Nanobody design against a Paracoccus aldolase

The target is a Paracoccus protein annotated as 2,4-dihydroxyhept-2-ene-1,7-dioic acid aldolase, and the sequence used may be a single domain of it.

Target sequence: MRMTADFPTARAAALTGTMAKHFGHKIPVTHDDRLAVLTFEMGVARIEAQDASLHLTLEAADTESLERLRAVIESHLMRFAHREEPAPPAWTPPA

Starting nanobody (VHH): QVQLVESGGGLVQVGGSLRLSCVVSGSDFSDYDVGWYRQAPGKRREMVADINLLDKAIYAGSVKGRFTISRDNAKKTSYLQMNNVKPEDTGVYYCRLLDVNEYWGQGTQVTVSS

Structure prediction before any mutation:
Amino acid sequence: MRMTADFPTARAAALTGTMAKHFGHKIPVTHDDRLAVLTFEMGVARIEAQDASLHLTLEAADTESLERLRAVIESHLMRFAHREEPAPPAWTPPA
Amino acid sequence: QVQLVESGGGLVQVGGSLRLSCVVSGSDFSDYDVGWYRQAPGKRREMVADINLLDKAIYAGSVKGRFTISRDNAKKTSYLQMNNVKPEDTGVYYCRLLDVNEYWGQGTQVTVSS
Repeated sequence: MRMTADFPTARAAALTGTMAKHFGHKIPVTHDDRLAVLTFEMGVARIEAQDASLHLTLEAADTESLERLRAVIESHLMRFAHREEPAPPAWTPPA
Repeated sequence: QVQLVESGGGLVQVGGSLRLSCVVSGSDFSDYDVGWYRQAPGKRREMVADINLLDKAIYAGSVKGRFTISRDNAKKTSYLQMNNVKPEDTGVYYCRLLDVNEYWGQGTQVTVSS
């Protein structure tokens, strides 16, 4: 099961690093300047820094796990990006 | 070790009100989304309300306008205010925390008498 979203931001690389740093103390994380891969028990989140956005890819075994992963990723991005007053990511339907 | 203790359940008359509490220990409570779920006998556990770490709340359609979820990060506590309760609100109410892991309380029984 997979969901994707684009999240417009002027701080794509900085947010990618912030997400990687926050979760890296809790779960396995691989991270370079443009990509963070966060490995949760419930699934895997990929965060790719684009020029003016993040491209988000979530993968999980089932719909319930995917929705839990989406909730965690979205809530943390919204917290870290709050000064930009962003709209929530527009996720594709689970596929 | 994260621990969640629900309280405030009991018997309430149709149309009445009840406030549930979930006290959390062993965690940085402010980093978690908090949910309240309920389960009637023989039914699946269902989401009732959720409040994220930015204090944004969502509700099941069946409780919208009647129930209010809140959180107090200083007290590491979430509340579920149940107003105008109906017989279909009867069940065991569970608190849930979500960050990298999912944690559940043991539940508190709410029984709505007609």

The site is mostly helical, comprising target His22, Phe23, Arg68, Ala71, Val72, Ser75, His76, Met78 and Arg79. A strand contributes Phe40, and loops add Lys26, Ile27, Glu41 and Met42. Both chains are numbered sequentially, with no antibody numbering scheme.

All structures here are predicted, and every effect comes from comparing computed interfaces, not from measurement. Each variant makes a change to the reference, the leading design at that point. The first reference is the starting nanobody, which cannot be placed on the target with confidence.

1. D31Y, in CDR1, gives a poorer predicted binder. An aromatic ring replaces the short acidic side chain of binder Asp31. Neither version has a reliable placement on the target, so no contact can explain the difference.

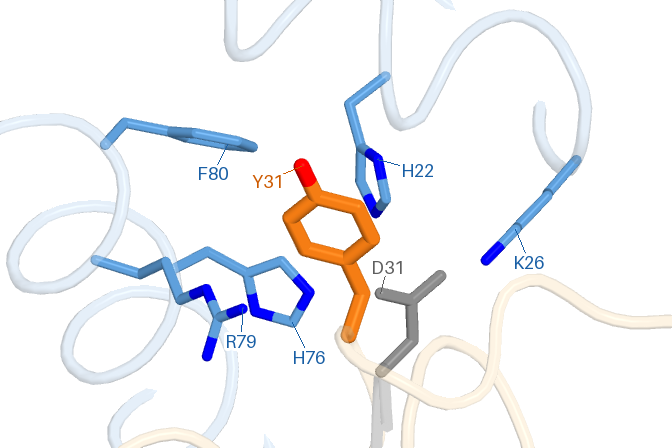
D31Y near target His22, Lys26, His76, Arg79 and Phe80, with the old side chain in gray, the new one in orange and target residues in blue. Only one of the repeated predictions is pictured each time, with dashes for its possible hydrogen bonds; some don't hold up in repeat predictions, and the text doesn't count them.

2. D31S is also predicted to weaken binding. Serine keeps the position small and polar but removes its charge. The binding geometry is again uncertain before and after, and the starting design remains the reference.

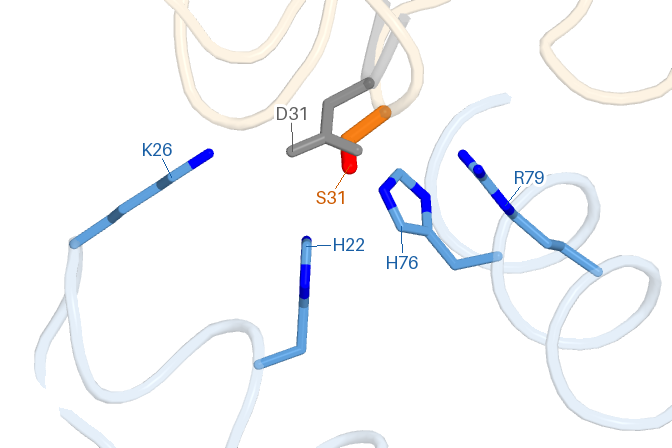
D31S with target His22, Lys26, His76 and Arg79.

3. D99G, in CDR3, is expected to make a much stronger binder. The nanobody now takes a defined position, with its Gly99 just grazing target Met42 and Val72. Such light contact suggests that the gain comes from removing an ill-fitting aspartate or letting the loop bend more freely. This variant becomes the reference.

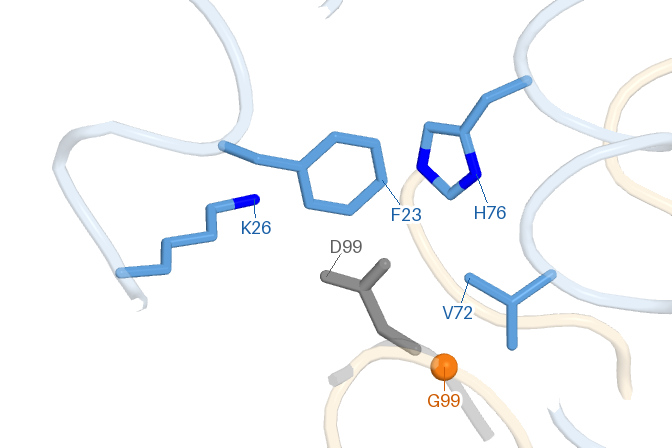
D99G with target Phe23, Lys26, Val72 and His76.

4. With D33F, in CDR1, predicted affinity is far lower. Binder Asp33 hydrogen-bonds to target Ser75 in the reference, whereas the variant has no dependable binding geometry. Phenylalanine cannot make that bond, and its ring may be too large to sit against the helix.

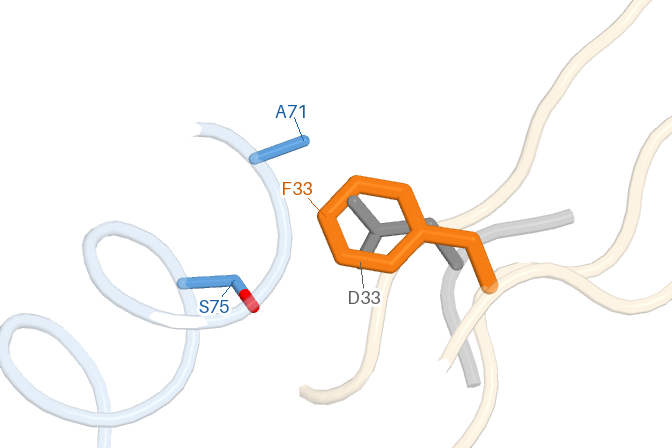
D33F beside target Ala71 and Ser75.

5. N52E, in CDR2, is predicted to be very harmful. Binder Asn52 only brushes target Ser75, yet with glutamate the complex is no longer modelled reliably. The lost contact hardly accounts for this, though extra length or charge may be hard to accommodate so near the helix.

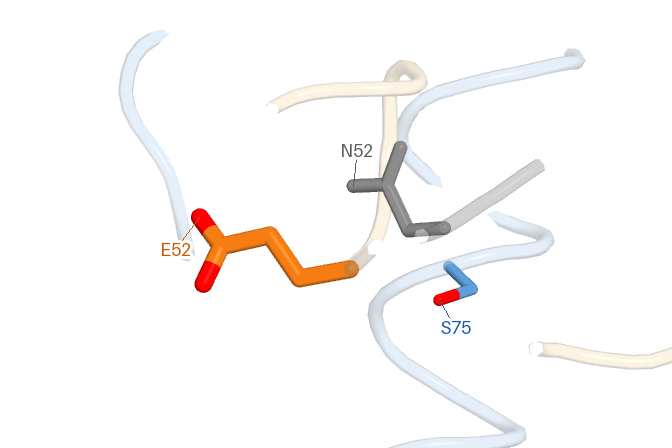
N52E beside target Ser75, with the variant overlaid on the reference pose.

6. L53T, in CDR2, gives a much poorer predicted binder. Binder Leu53 lies against target Ser75, His76 and Arg79, while the threonine variant finds no convincing placement. The shorter, partly polar side chain probably cannot cover the same stretch of helix.

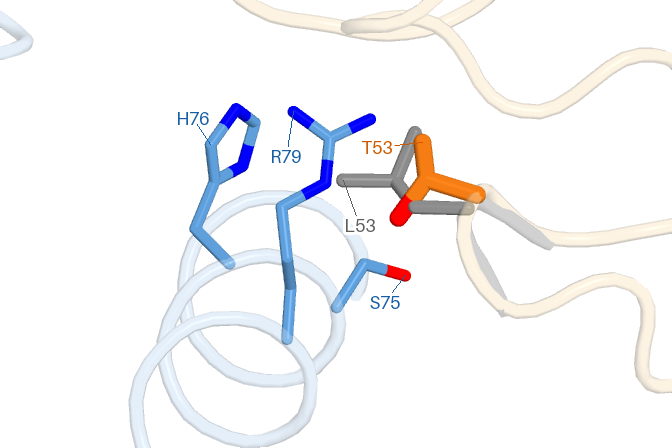
L53T with target Ser75, His76 and Arg79, the variant superimposed on the reference pose.

7. E102D, in CDR3, is predicted to weaken binding sharply. Binder Glu102 rests against target Arg68 and forms a salt bridge with it, and aspartate does the same, so the contacts do not explain the drop. Being a methylene shorter, aspartate may have to pull the loop out of position to reach the arginine.

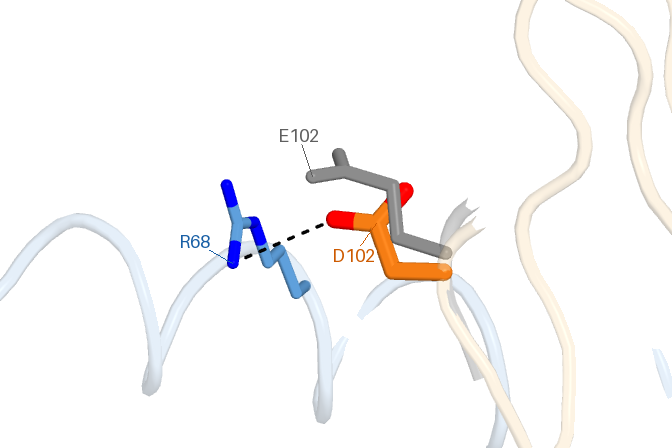
E102D next to target Arg68.

8. D31E lowers predicted affinity. In the current reference, binder Asp31 forms salt bridges with target Lys26 and Arg79. Glutamate keeps the link to Arg79 and hydrogen-bonds to target His22, but loses Lys26. The shorter acid seems better placed to engage the lysine and arginine together.

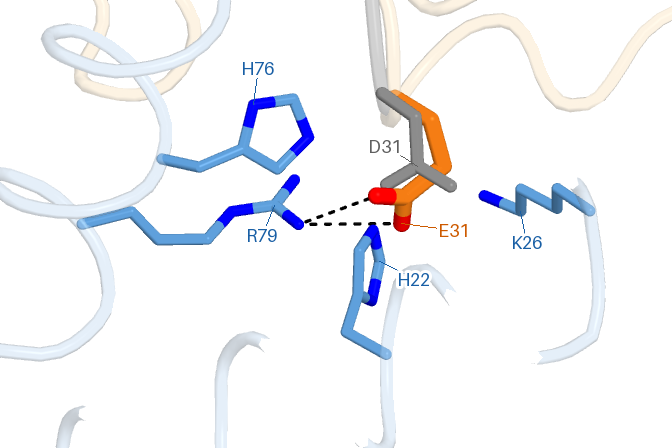
D31E among target His22, Lys26, His76 and Arg79.

9. L53N is expected to make a far weaker binder. The leucine's contacts with target Ser75, His76 and Arg79 give way to an uncertain placement. Asparagine is close to leucine in size but polar, which suggests that this spot needs a nonpolar surface as well as a suitable shape.

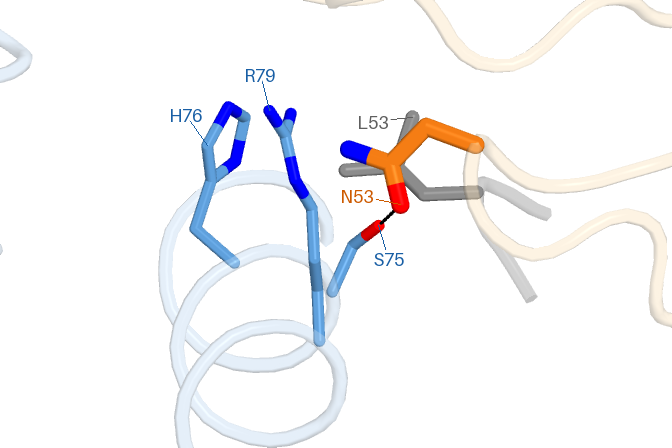
L53N with target Ser75, His76 and Arg79.

10. D31F is predicted to be very harmful. Phenylalanine has no charge with which to replace the aspartate's salt bridges to target Lys26 and Arg79, and the variant cannot be positioned reliably. An aromatic ring appears to be a poor substitute for ion pairing here.

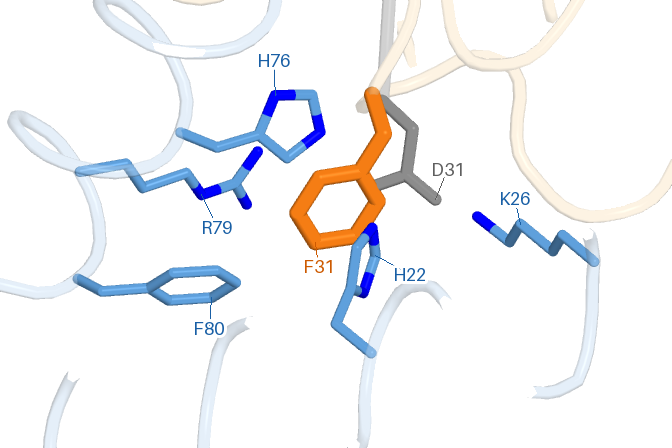
D31F near target His22, Lys26, His76, Arg79 and Phe80.

11. N101Y, in CDR3, gives a better predicted binder. Binder Asn101 scarcely reaches target Glu41, whereas tyrosine lies against it, and the backbone of binder Leu53 gains a hydrogen bond to target Ser75. The broad ring probably adds contact area and may help seat the nanobody as a whole. The reference is now D99G+N101Y.

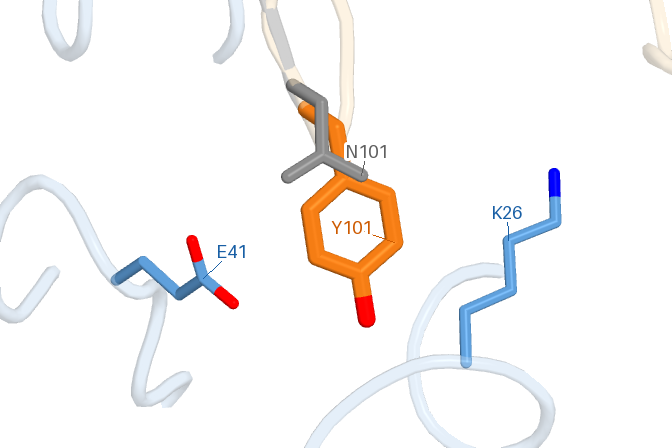
N101Y with target Lys26 and Glu41.

12. With D31M, predicted affinity is much lower. In this reference, binder Asp31 pairs with target Lys26 and Arg79, and its backbone hydrogen-bonds to target His76. The methionine variant has no trustworthy placement. A flexible neutral side chain fails much as the ring did, again pointing to a need for negative charge.

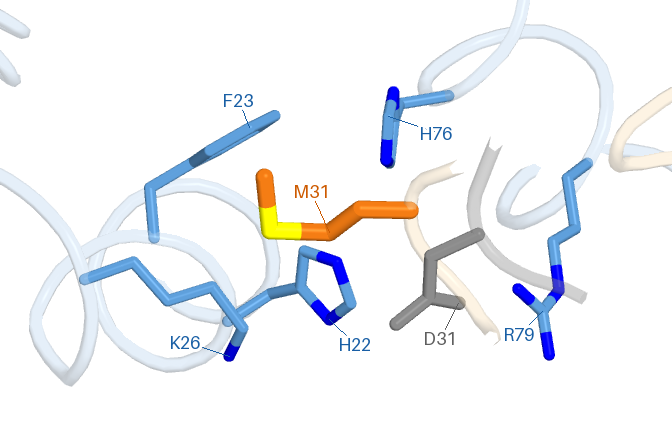
D31M with target His22, Phe23, Lys26, His76 and Arg79.

13. L98I, in CDR3, is predicted to weaken binding greatly. Binder Leu98 sits snugly against target Arg68 and Val72, which isoleucine only skims. The backbone hydrogen bonds from binder Asp31 to target His76 and from binder Leu53 to target Ser75 also disappear. Moving the branch closer to the backbone seems to loosen the fit well beyond this residue.

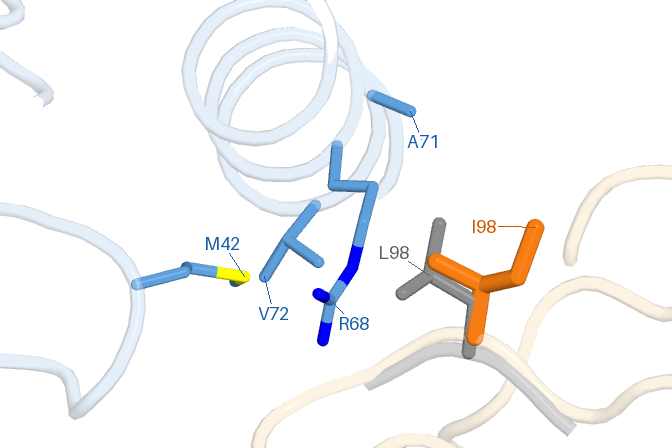
L98I with target Met42, Arg68, Ala71 and Val72.

14. L54I, in CDR2, is expected to make a stronger binder. Leucine and isoleucine both lie against target Met78 and Arg79, and the backbone hydrogen bond from binder Asp31 to target His76 is lost. The contacts therefore do not explain the gain, although isoleucine may match this surface more closely. The change is kept, making the reference L54I+D99G+N101Y.

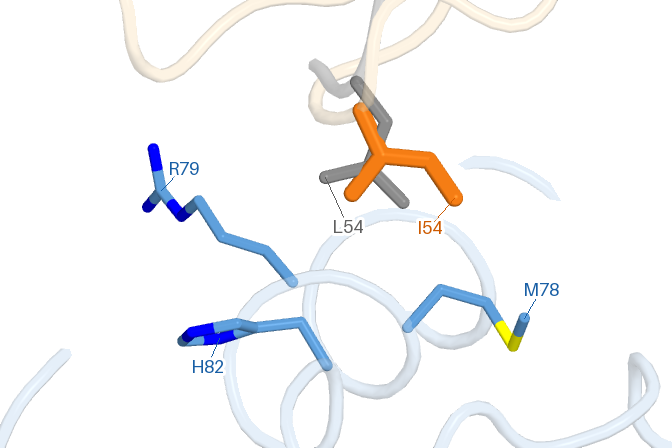
L54I beside target Met78, Arg79 and His82.

15. D31R gives a far poorer predicted binder. It puts a positive charge where the aspartate forms salt bridges with target Lys26 and Arg79, and the binding geometry becomes uncertain. Repulsion probably compounds the loss of ion pairing.

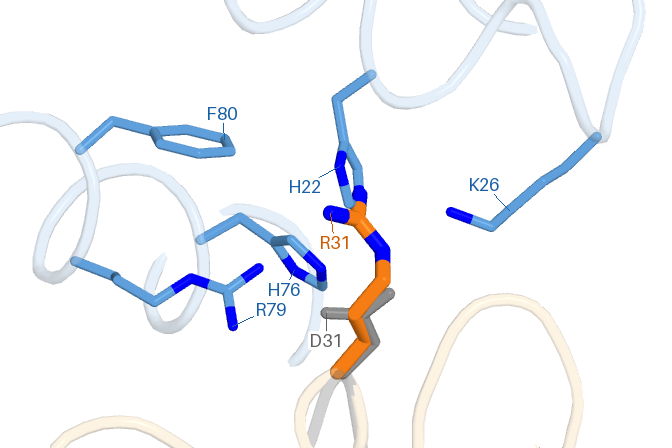
D31R overlaid on the reference pose, near target His22, Lys26, His76, Arg79 and Phe80.

16. G99M is predicted to be very harmful. Where glycine lightly touches target Met42 and Val72, methionine presses against target His22, Phe23, Lys26 and His76. Binder Val100 gains contact with target Ile27 and Phe40, and the backbone of binder Asp31 regains its hydrogen bond to His76. However, Asp31 loses its salt bridge to Lys26. The added bulk appears to rearrange the interface at a cost that the new contacts do not repay.

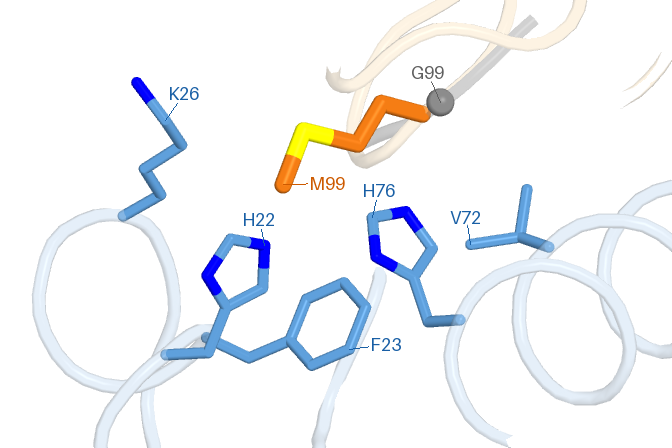
G99M among target His22, Phe23, Lys26, Val72 and His76.

17. L98F lowers predicted affinity by a wide margin. The leucine's fit against target Arg68 and Val72 is replaced by an unreliable placement. Since isoleucine also fares badly, this spot seems to select for leucine's shape, with hydrophobicity alone not enough.

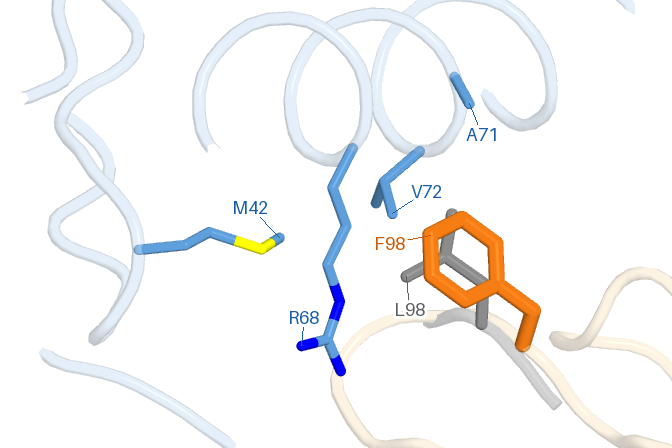
L98F with target Met42, Arg68, Ala71 and Val72.

18. L53Y is expected to make a much weaker binder. Binder Leu53 covers target Ser75, His76 and Arg79 and hydrogen-bonds to Ser75 through its backbone, while the tyrosine variant has no well-defined position. Taken with threonine and asparagine, this suggests that the spot suits a medium-sized aliphatic side chain.

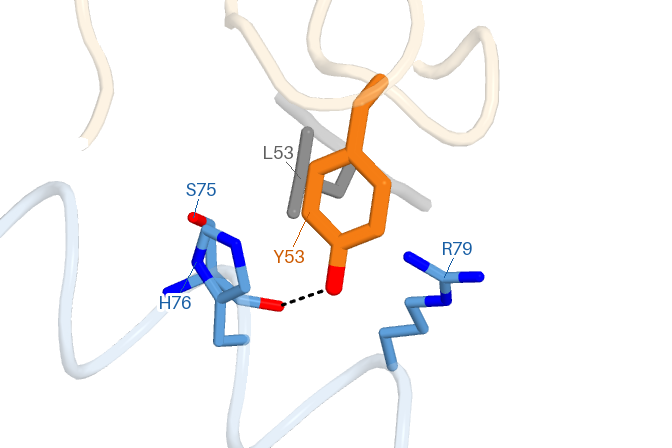
L53Y with target Ser75, His76 and Arg79.

19. G99P is predicted to weaken binding severely. Glycine makes only glancing contact with target Met42 and Val72, but with proline the complex cannot be modelled with confidence. Proline adds bulk and restricts the backbone. As aspartate and methionine also do much worse than glycine, the loop probably needs glycine's small size, its flexibility or both.

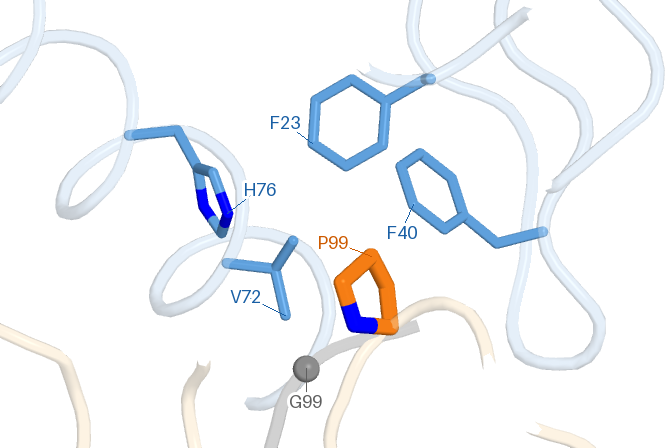
G99P near target Phe23, Phe40, Val72 and His76.

The best design overall is L54I+D99G+N101Y. It is a far better predicted binder than the starting nanobody, and its interface is modelled with confidence.

Final sequence: QVQLVESGGGLVQVGGSLRLSCVVSGSDFSDYDVGWYRQAPGKRREMVADINLIDKAIYAGSVKGRFTISRDNAKKTSYLQMNNVKPEDTGVYYCRLLGVYEYWGQGTQVTVSS

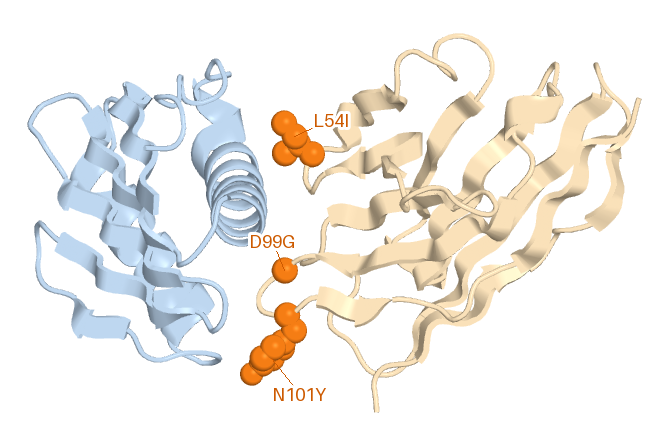
The final complex, with the target in pale blue, the binder in pale orange and the side chains that differ from the start as orange spheres.

Against this target, the predictions favor acidic side chains of the right length facing the basic residues. Binder Asp31 bridges target Lys26 and Arg79, and binder Glu102 pairs with target Arg68. Neither acid does as well when exchanged for the other, and neutral or positive replacements at 31 are disfavored. Polar contacts complete this network: binder Asp33 and the Leu53 backbone hydrogen-bond to target Ser75, and the binder Ser30 backbone to target Arg79.

Along the helix, the predictions favor closely fitted aliphatic residues: binder Leu53 over target Ser75, His76 and Arg79, binder Ile54 over target Met78 and Arg79, and binder Leu98 against target Arg68 and Val72. In CDR3 they favor glycine at 99, which brings the largest gain, and tyrosine at 101 against target Glu41. Between them, binder Val100, which is never varied, contacts target Phe23 and Lys26.

The substitutions to avoid, by the same predictions, are aromatic rings at binder positions 31, 33, 53 and 98, polar side chains at 53, glutamate at 52, isoleucine at 98, and bulk or rigidity at 99.